# Reading the interface between a minibinder and proteasome assembly chaperone 3

The starting design is a 75-residue minibinder that lays its second and third helices against proteasome assembly chaperone 3 from *Rhizoctonia solani*. Nothing here is measured: structures and binding outcomes alike are computational predictions.

Target sequence: METTPTASPFKITSHYTPSDTEGGHHIVSHITHLIDSYFIWVGGTVERPDSLQVPPPQAGGLLADNEANQQDSIPDSRSVEILVAQAMQTGSLAKDFSCAMPTTQISTPALGVPIFRSRDSDESLALSQRLARRFKKQIFLSLDIPVLIKTSGQTSYFMSQVEKHLLVTLRSFNNQ

Starting binder sequence: SPIREAYRAIKAQVDEVSRKFRATRSKREKRRLRRQLRRLAEQLMEVIKSILVSSEEDFELVIKVLPVLVEVMML

Structure prediction before any mutation:
């Protein structure tokens, strides 16, 4: 008897938000969609998706003929996947990692557990609690703030961009 | 698979150290064992990273590892 393969119980998506500033760190995230949970790695990179692909323009000219604006509206999902995987491979899941559970009581903060703590801050704990409450999902959040961001005093700005990135990204899953 | 074998070895160590943690009354020994558990949790995170980066067929293992990780860190 030939049976269909069992479908995977989860999927993986990769996401990219370009920096507002020239030479700044772009936000990259890798999200594993689990049952009632998101497992999120988020970090930063100075690389762009198109900078990882050096081959000549494709026949058909889709990338080369695109009159895209400065937001690089060209990057296809595969280029983003490659960029995010490379950023995650060279990064760490264990720098600043927390788990948060949603709560049924609006006046009660989401329960959160710091698993790995950053020496500078526990940014992942507070953020995971906010995301878990907003999206009513368990959140595993691994935050990998680039060293240059920390040493240049840009952590607060970077974290505001991370939160904006994740809010937009997670909200988009519900609209599908 | 090498990833599954790594997980099994780490899980066995987690089970052993957790058993010792629950059995001892010494606060100093509990602190030592908690540090060992945190090192094992780092190894579990490396297993997760290996699965997620390589897109291997072992994705279901992530579901098994996450509860272990949470339980260990709640000790």
């Amino acid at each position: 008897m030939e049976t269909t393969p069992t479908a995977s119980p989860f999927k993986i998506t990769s996401h990219y938000t370009p920096s507002d500033t020239e030479g700044g760190h772009h936000i990259v995230s890798h999200i594993t969609h689990l049952i009632d949970s998101y497992f999120i790695w988020v970090g930063g990179t100075v690389e762009r998706p198109d900078s990882l692909q050096v081959p000549p323009p494709q026949a058909g000219g889709l990338l080369a003929d695109n009159e895209a604006n400065q937001q690089d509206s060209i990057p296809d999902s595969r280029s983003v996947e490659i960029l995010v995987a490379q950023a995650m491979q060279t990064g760490s899941l264990a720098k600043d990692f927390s788990c948060a559970m949603p709560t049924t009581q609006i006046s009660t903060p989401a329960l959160g557990v710091p698993i790995f703590r950053s020496r500078d801050s526990d940014e992942s704990l507070a953020l995971s609690q906010r995301l878990a409450r907003r999206f009513k999902k368990q959140i595993f959040l691994s935050l990998d703030i680039p060293v240059l961001i920390k040493t240049s005093g840009q952590t607060s700005y970077f974290m505001s961009q991370v939160e904006k990135h994740l809010l937009v990204t997670l909200r988009s899953f519900n609209n599908q | 698979s090498p990833i599954r074998e790594a997980y099994r070895a780490i899980k066995a160590q987690v089970d052993e150290v957790s058993r010792k943690f629950r059995a001892t009354r010494s606060k100093r020994e509990k602190r030592r064992l908690r540090r060992q558990l945190r090192r094992l949790a780092e190894q579990l995170m490396e297993v997760i990273k290996s699965i997620l980066v390589s897109s291997e067929e072992d994705f279901e293992l992530v579901i098994k590892v996450l509860p272990v990780l949470v339980e260990v860190m709640m000790l």

The binder's helix 2 runs from target F116, past L93, to the target helix bearing M88 and Q89. Helix 3 lies across a largely hydrophobic surface that includes target F10, I12, F39, F140, V113 and I115. Each design makes one swap in the parent sequence, meaning the best sequence so far, and is compared with it.

## Along the binder's two contact helices

Is predicted binding to the target enhanced by E42Q? No, it is essentially unaltered, and the parent sequence stays. Binder E42, on helix 2, rests against target F116, and glutamine does the same, although binder V53 loses touch with target M88. The two side chains have similar shapes, so the negative charge seems to matter little here.

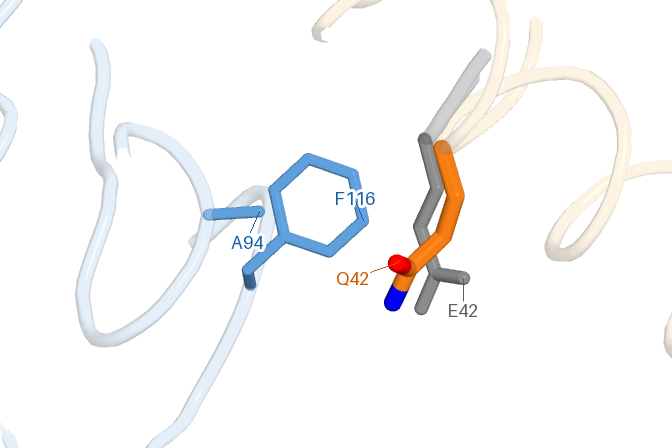
E42Q beside target A94 and F116, with the old side chain in gray, the new one in orange and target residues in blue. Each close-up shows one of several predicted models, with close polar atoms joined by dashes; the text counts only contacts that most of the models share.

Is the M74E design a stronger binder than the parent sequence? No, it is predicted to be far weaker, and it is dropped. Binder M74, at the end of helix 3, touches target V113. With glutamate there, the binder cannot be placed reliably on the target, so we have no new contacts to read. Plausibly, a charged group is costly beside that nonpolar valine.

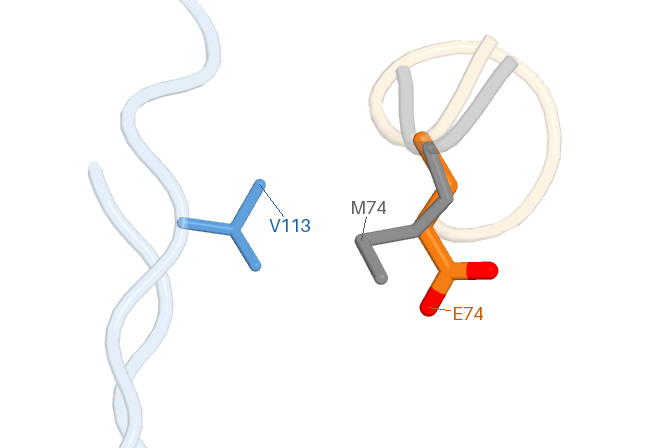
M74E near target V113, with the variant laid onto the earlier design's pose.

Can V65I be regarded as beneficial for engaging the target? Yes, the prediction is favorable, and I65 enters the parent sequence. Neither valine nor isoleucine keeps a consistent contact with the target from this helix 3 position, and binder L52 loses its contact with target M88. The contacts do not explain the gain.

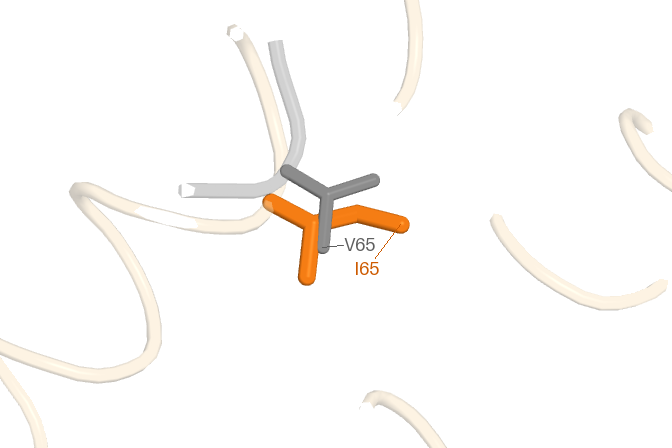
V65I, with no target residue close enough to be drawn.

Could K49M cost the binder some of its grip? Yes, the modelled grip loosens greatly, so lysine stays. Binder K49, on helix 2, hydrogen-bonds to the backbone of target Q89 and G91, where a helix gives way to a loop, and lies against Q89 and L93. Methionine touches target M88 and L93 but makes none of those bonds. Helix ends often expose backbone carbonyls, and losing the lysine's bonds to them probably explains the drop.

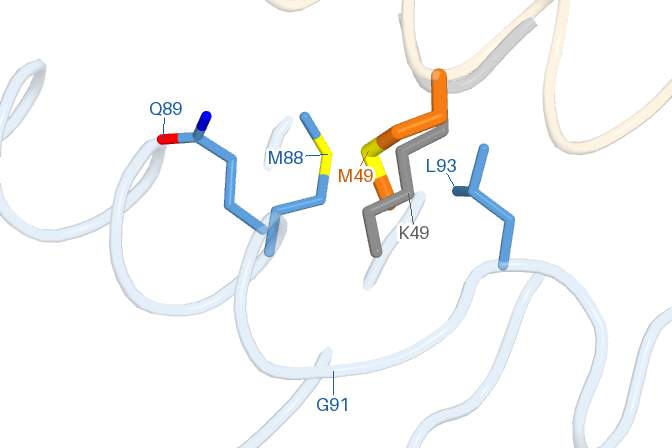
K49M among target M88, Q89, G91 and L93.

## The target's strands and neighboring helix

Where does L66M fall: better, worse or tied? It is predicted to be worse, and leucine stays. Binder L66, on helix 3, sits against target strand residues F39 and F140. Methionine keeps both and reaches target F97, while binder L52 regains target M88. The added contacts do not account for a loss; perhaps leucine's branched, less flexible shape fits these rings better.

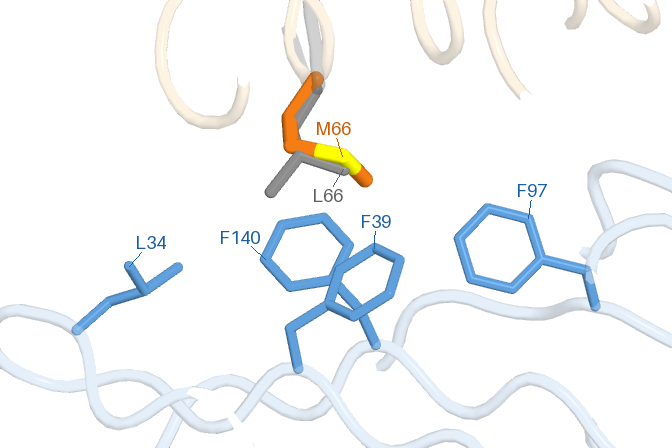
L66M with target L34, F39, F97 and F140.

Does V53L enhance binding to the target? Yes, predicted binding is enhanced, and L53 joins I65 in the parent sequence. Binder V53, on helix 2, touches target M88 and Q89, and the longer leucine also reaches A85 on the same target helix. Nearby, binder K49 adds a hydrogen bond to the backbone of target M88, and binder L52 picks up target T32 and M88. The extra nonpolar reach appears to seat this whole stretch more snugly.

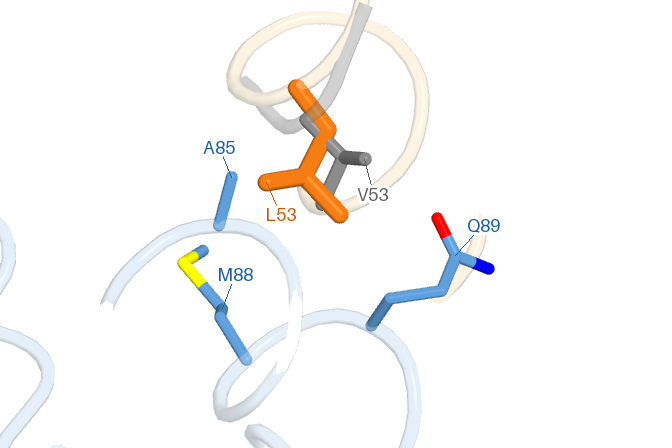
V53L beside target A85, M88 and Q89.

Does M45S make a stronger binder than the parent sequence? No, the two are computed to be about equivalent, and methionine stays. Binder M45, on helix 2, spans target L93, A94, F97 and F116, whereas serine keeps only F116. Binder E42 loses target F116, and binder L52 loses target H30. Meanwhile, binder K49, L66 and L69 gain packing with target M88, F97 and F116, respectively, which may offset the losses.

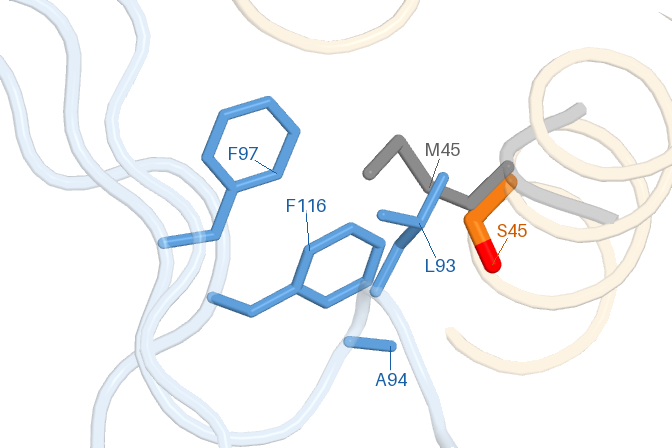
M45S with target L93, A94, F97 and F116.

Can we count L66Y as beneficial for engagement? No, it is predicted to be detrimental and is set aside. Tyrosine keeps the leucine's contact with target F140 but loses F39. An aromatic side chain may seem a natural partner for phenylalanines, yet a rigid ring with a polar tip apparently fits this spot less well than leucine.

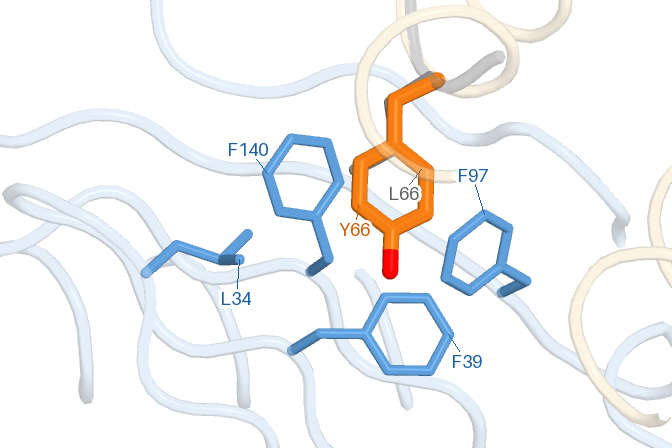
L66Y among target L34, F39, F97 and F140.

Might K49L loosen the binder's grip? Yes, the predicted grip loosens sharply, and the parent sequence stands. By now binder K49 bonds to the backbone of target M88, Q89 and G91. Leucine loses these bonds and touches only target L93. Binder L52 and L53 also let go of target M88, and binder M45 of target A94, though binder V70 gains target C99. Methionine and leucine both fare badly, which suggests that nonpolar bulk cannot replace lysine's charged, hydrogen-bonding tip.

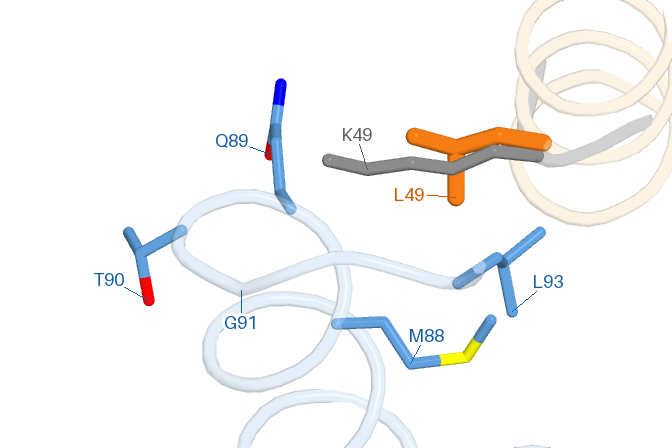
K49L beside target M88, Q89, T90, G91 and L93.

## The binder's connecting loop and helix 3

Is E56S better, worse or a tie? The prediction is a tie, so glutamate stays. Binder position 56 lies in the loop between helices 2 and 3, where neither residue holds a lasting contact with the target. That is probably why removing the charge makes so little difference.

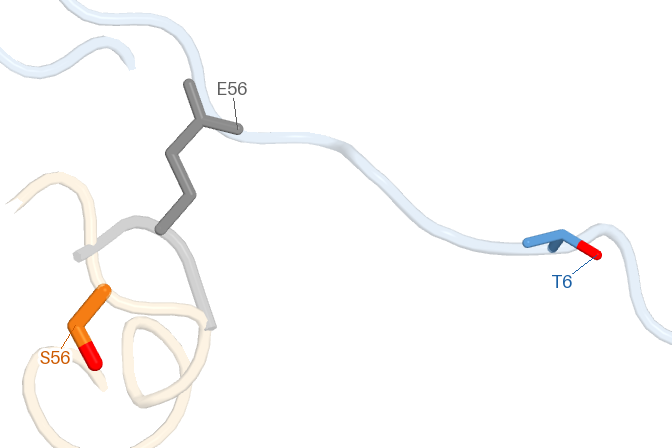
E56S with target T6.

Is binding enhanced in the L66V design? No, it is diminished in the prediction, and leucine again stays. The shorter valine still touches target F140 but no longer reaches F39. That loss cannot be the whole story at this position, since methionine keeps F39 and also falls behind. Together, the substitutes point to a preference for leucine's particular length and branching.

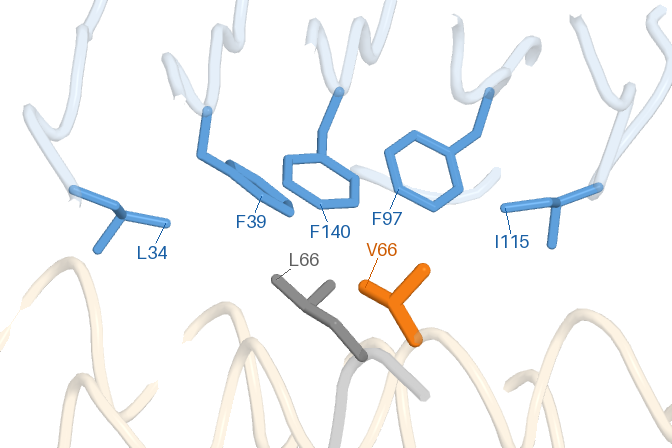
L66V among target L34, F39, F97, I115 and F140.

Does the E57P design bind more strongly than the parent sequence? Yes, it is predicted to be stronger, and P57 is carried forward. Binder E57, in the loop, has no stable partner on the target, whereas proline settles against target I12. On helix 3, binder F59 gains target K11 and binder I63 gains target L34, while on helix 2, L52 loses target H30. Proline offers a nonpolar ring and restricts the backbone, and either property could help.

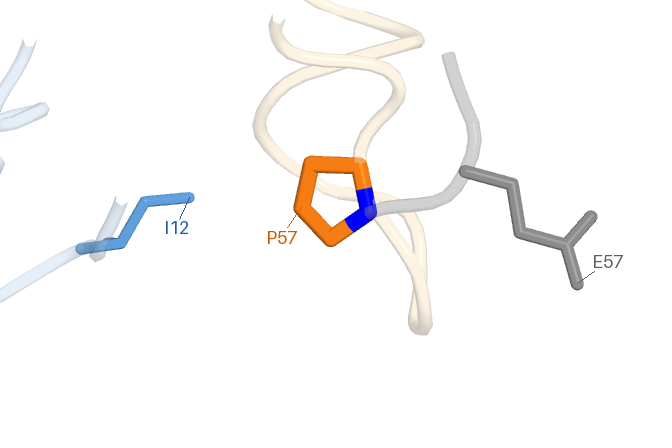
E57P beside target I12, with the old binder laid onto the new pose.

## The contact face of helix 2

Is A41W beneficial for engaging the target? No, it is computed to be inconsequential, and alanine stays. Binder A41 touches only target F116, while tryptophan also covers A94, F97 and I115. Binder R38 gains target F116, and binder L69 and M73 gain target F97, but binder E42 and M45 lose target F116. The large ring seems partly to replace packing that its neighbors already supply.

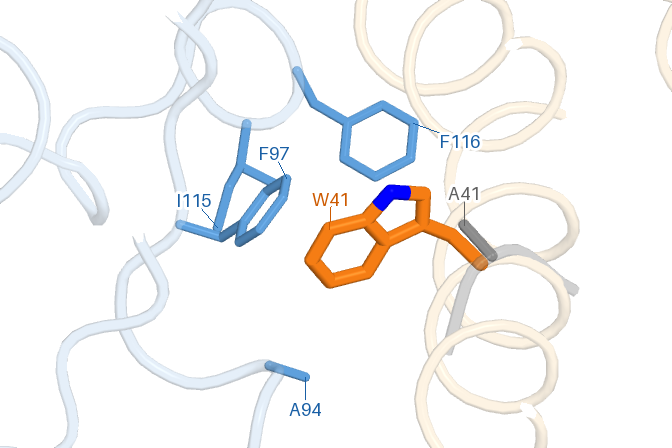
A41W with target A94, F97, I115 and F116.

Could L52S cost the binder some of its hold? No, the modelled hold stays about as before, and the swap is not kept. Binder L52 lies against target T32, F39 and M88. Serine retains only M88 of these, but a hydrogen bond forms from its backbone to target H30. That polar contact may compensate for the lost packing.

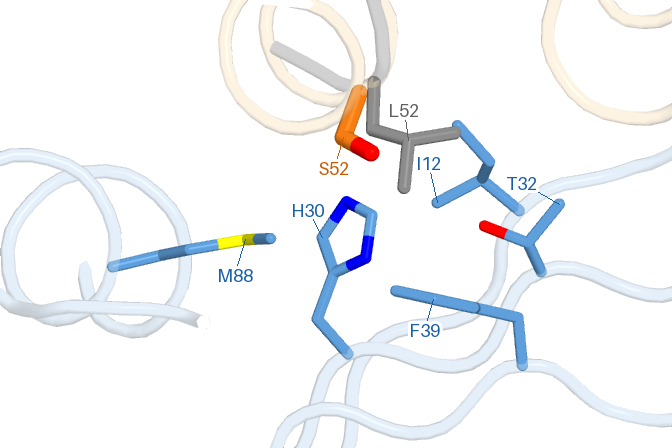
L52S among target I12, H30, T32, F39 and M88.

How would you label A41F: better, worse or tied? It ties in the prediction, leaving the parent sequence unchanged. Phenylalanine adds target A94 and F97 to the alanine's contact with F116. Binder R38, L52 and L69 gain target F116, H30 and F97, respectively, but binder E42 and M45 again lose target F116. As with tryptophan, added bulk appears to redistribute the packing without a net benefit.

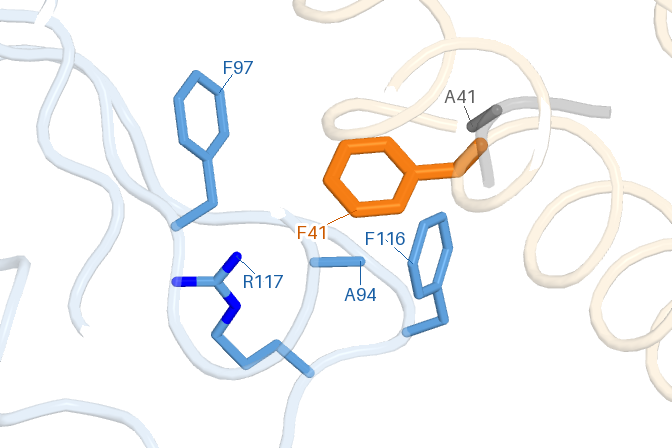
A41F beside target A94, F97, F116 and R117.

## The whole interface

The best design overall carries V53L, E57P and V65I. It is predicted to bind far better than the starting design, and its interface is modelled with confidence.

Final binder sequence: SPIREAYRAIKAQVDEVSRKFRATRSKREKRRLRRQLRRLAEQLMEVIKSILLSSEPDFELVIKILPVLVEVMML

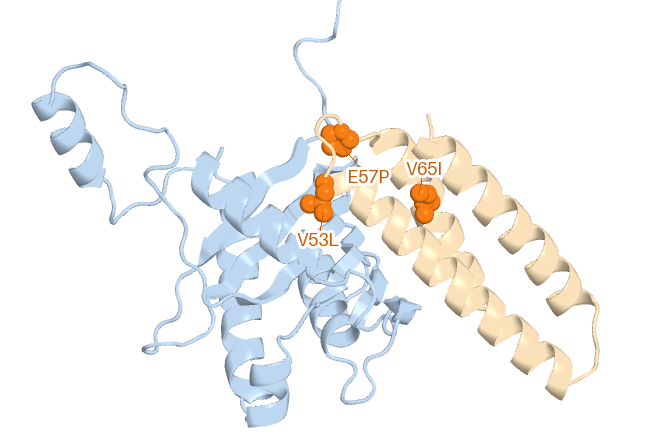
The final complex, with the target in pale blue, the binder in pale orange and the side chains that differ from the start as orange spheres.

So what does this target want from a binder? The predictions favor lysine at binder position 49, bonding to the backbone of target M88, Q89 and G91, and leucine at binder position 66, against target F39 and F140. They also favor binder L53 reaching target A85, binder P57 beside target I12, and binder I65, for reasons the contacts leave open. Binder I48, F59, I63 and M73 supply further nonpolar contacts, though no swap tests them.

The predictions are largely indifferent to the swaps tried at binder positions 41, 42, 45, 52 and 56, so a broader footprint alone is a poor guide. They argue against trading binder K49 for a nonpolar side chain, or L66 for methionine, tyrosine or valine. They also favor keeping methionine over glutamate at binder position 74, even though M74 makes no persistent target contact in the final complex.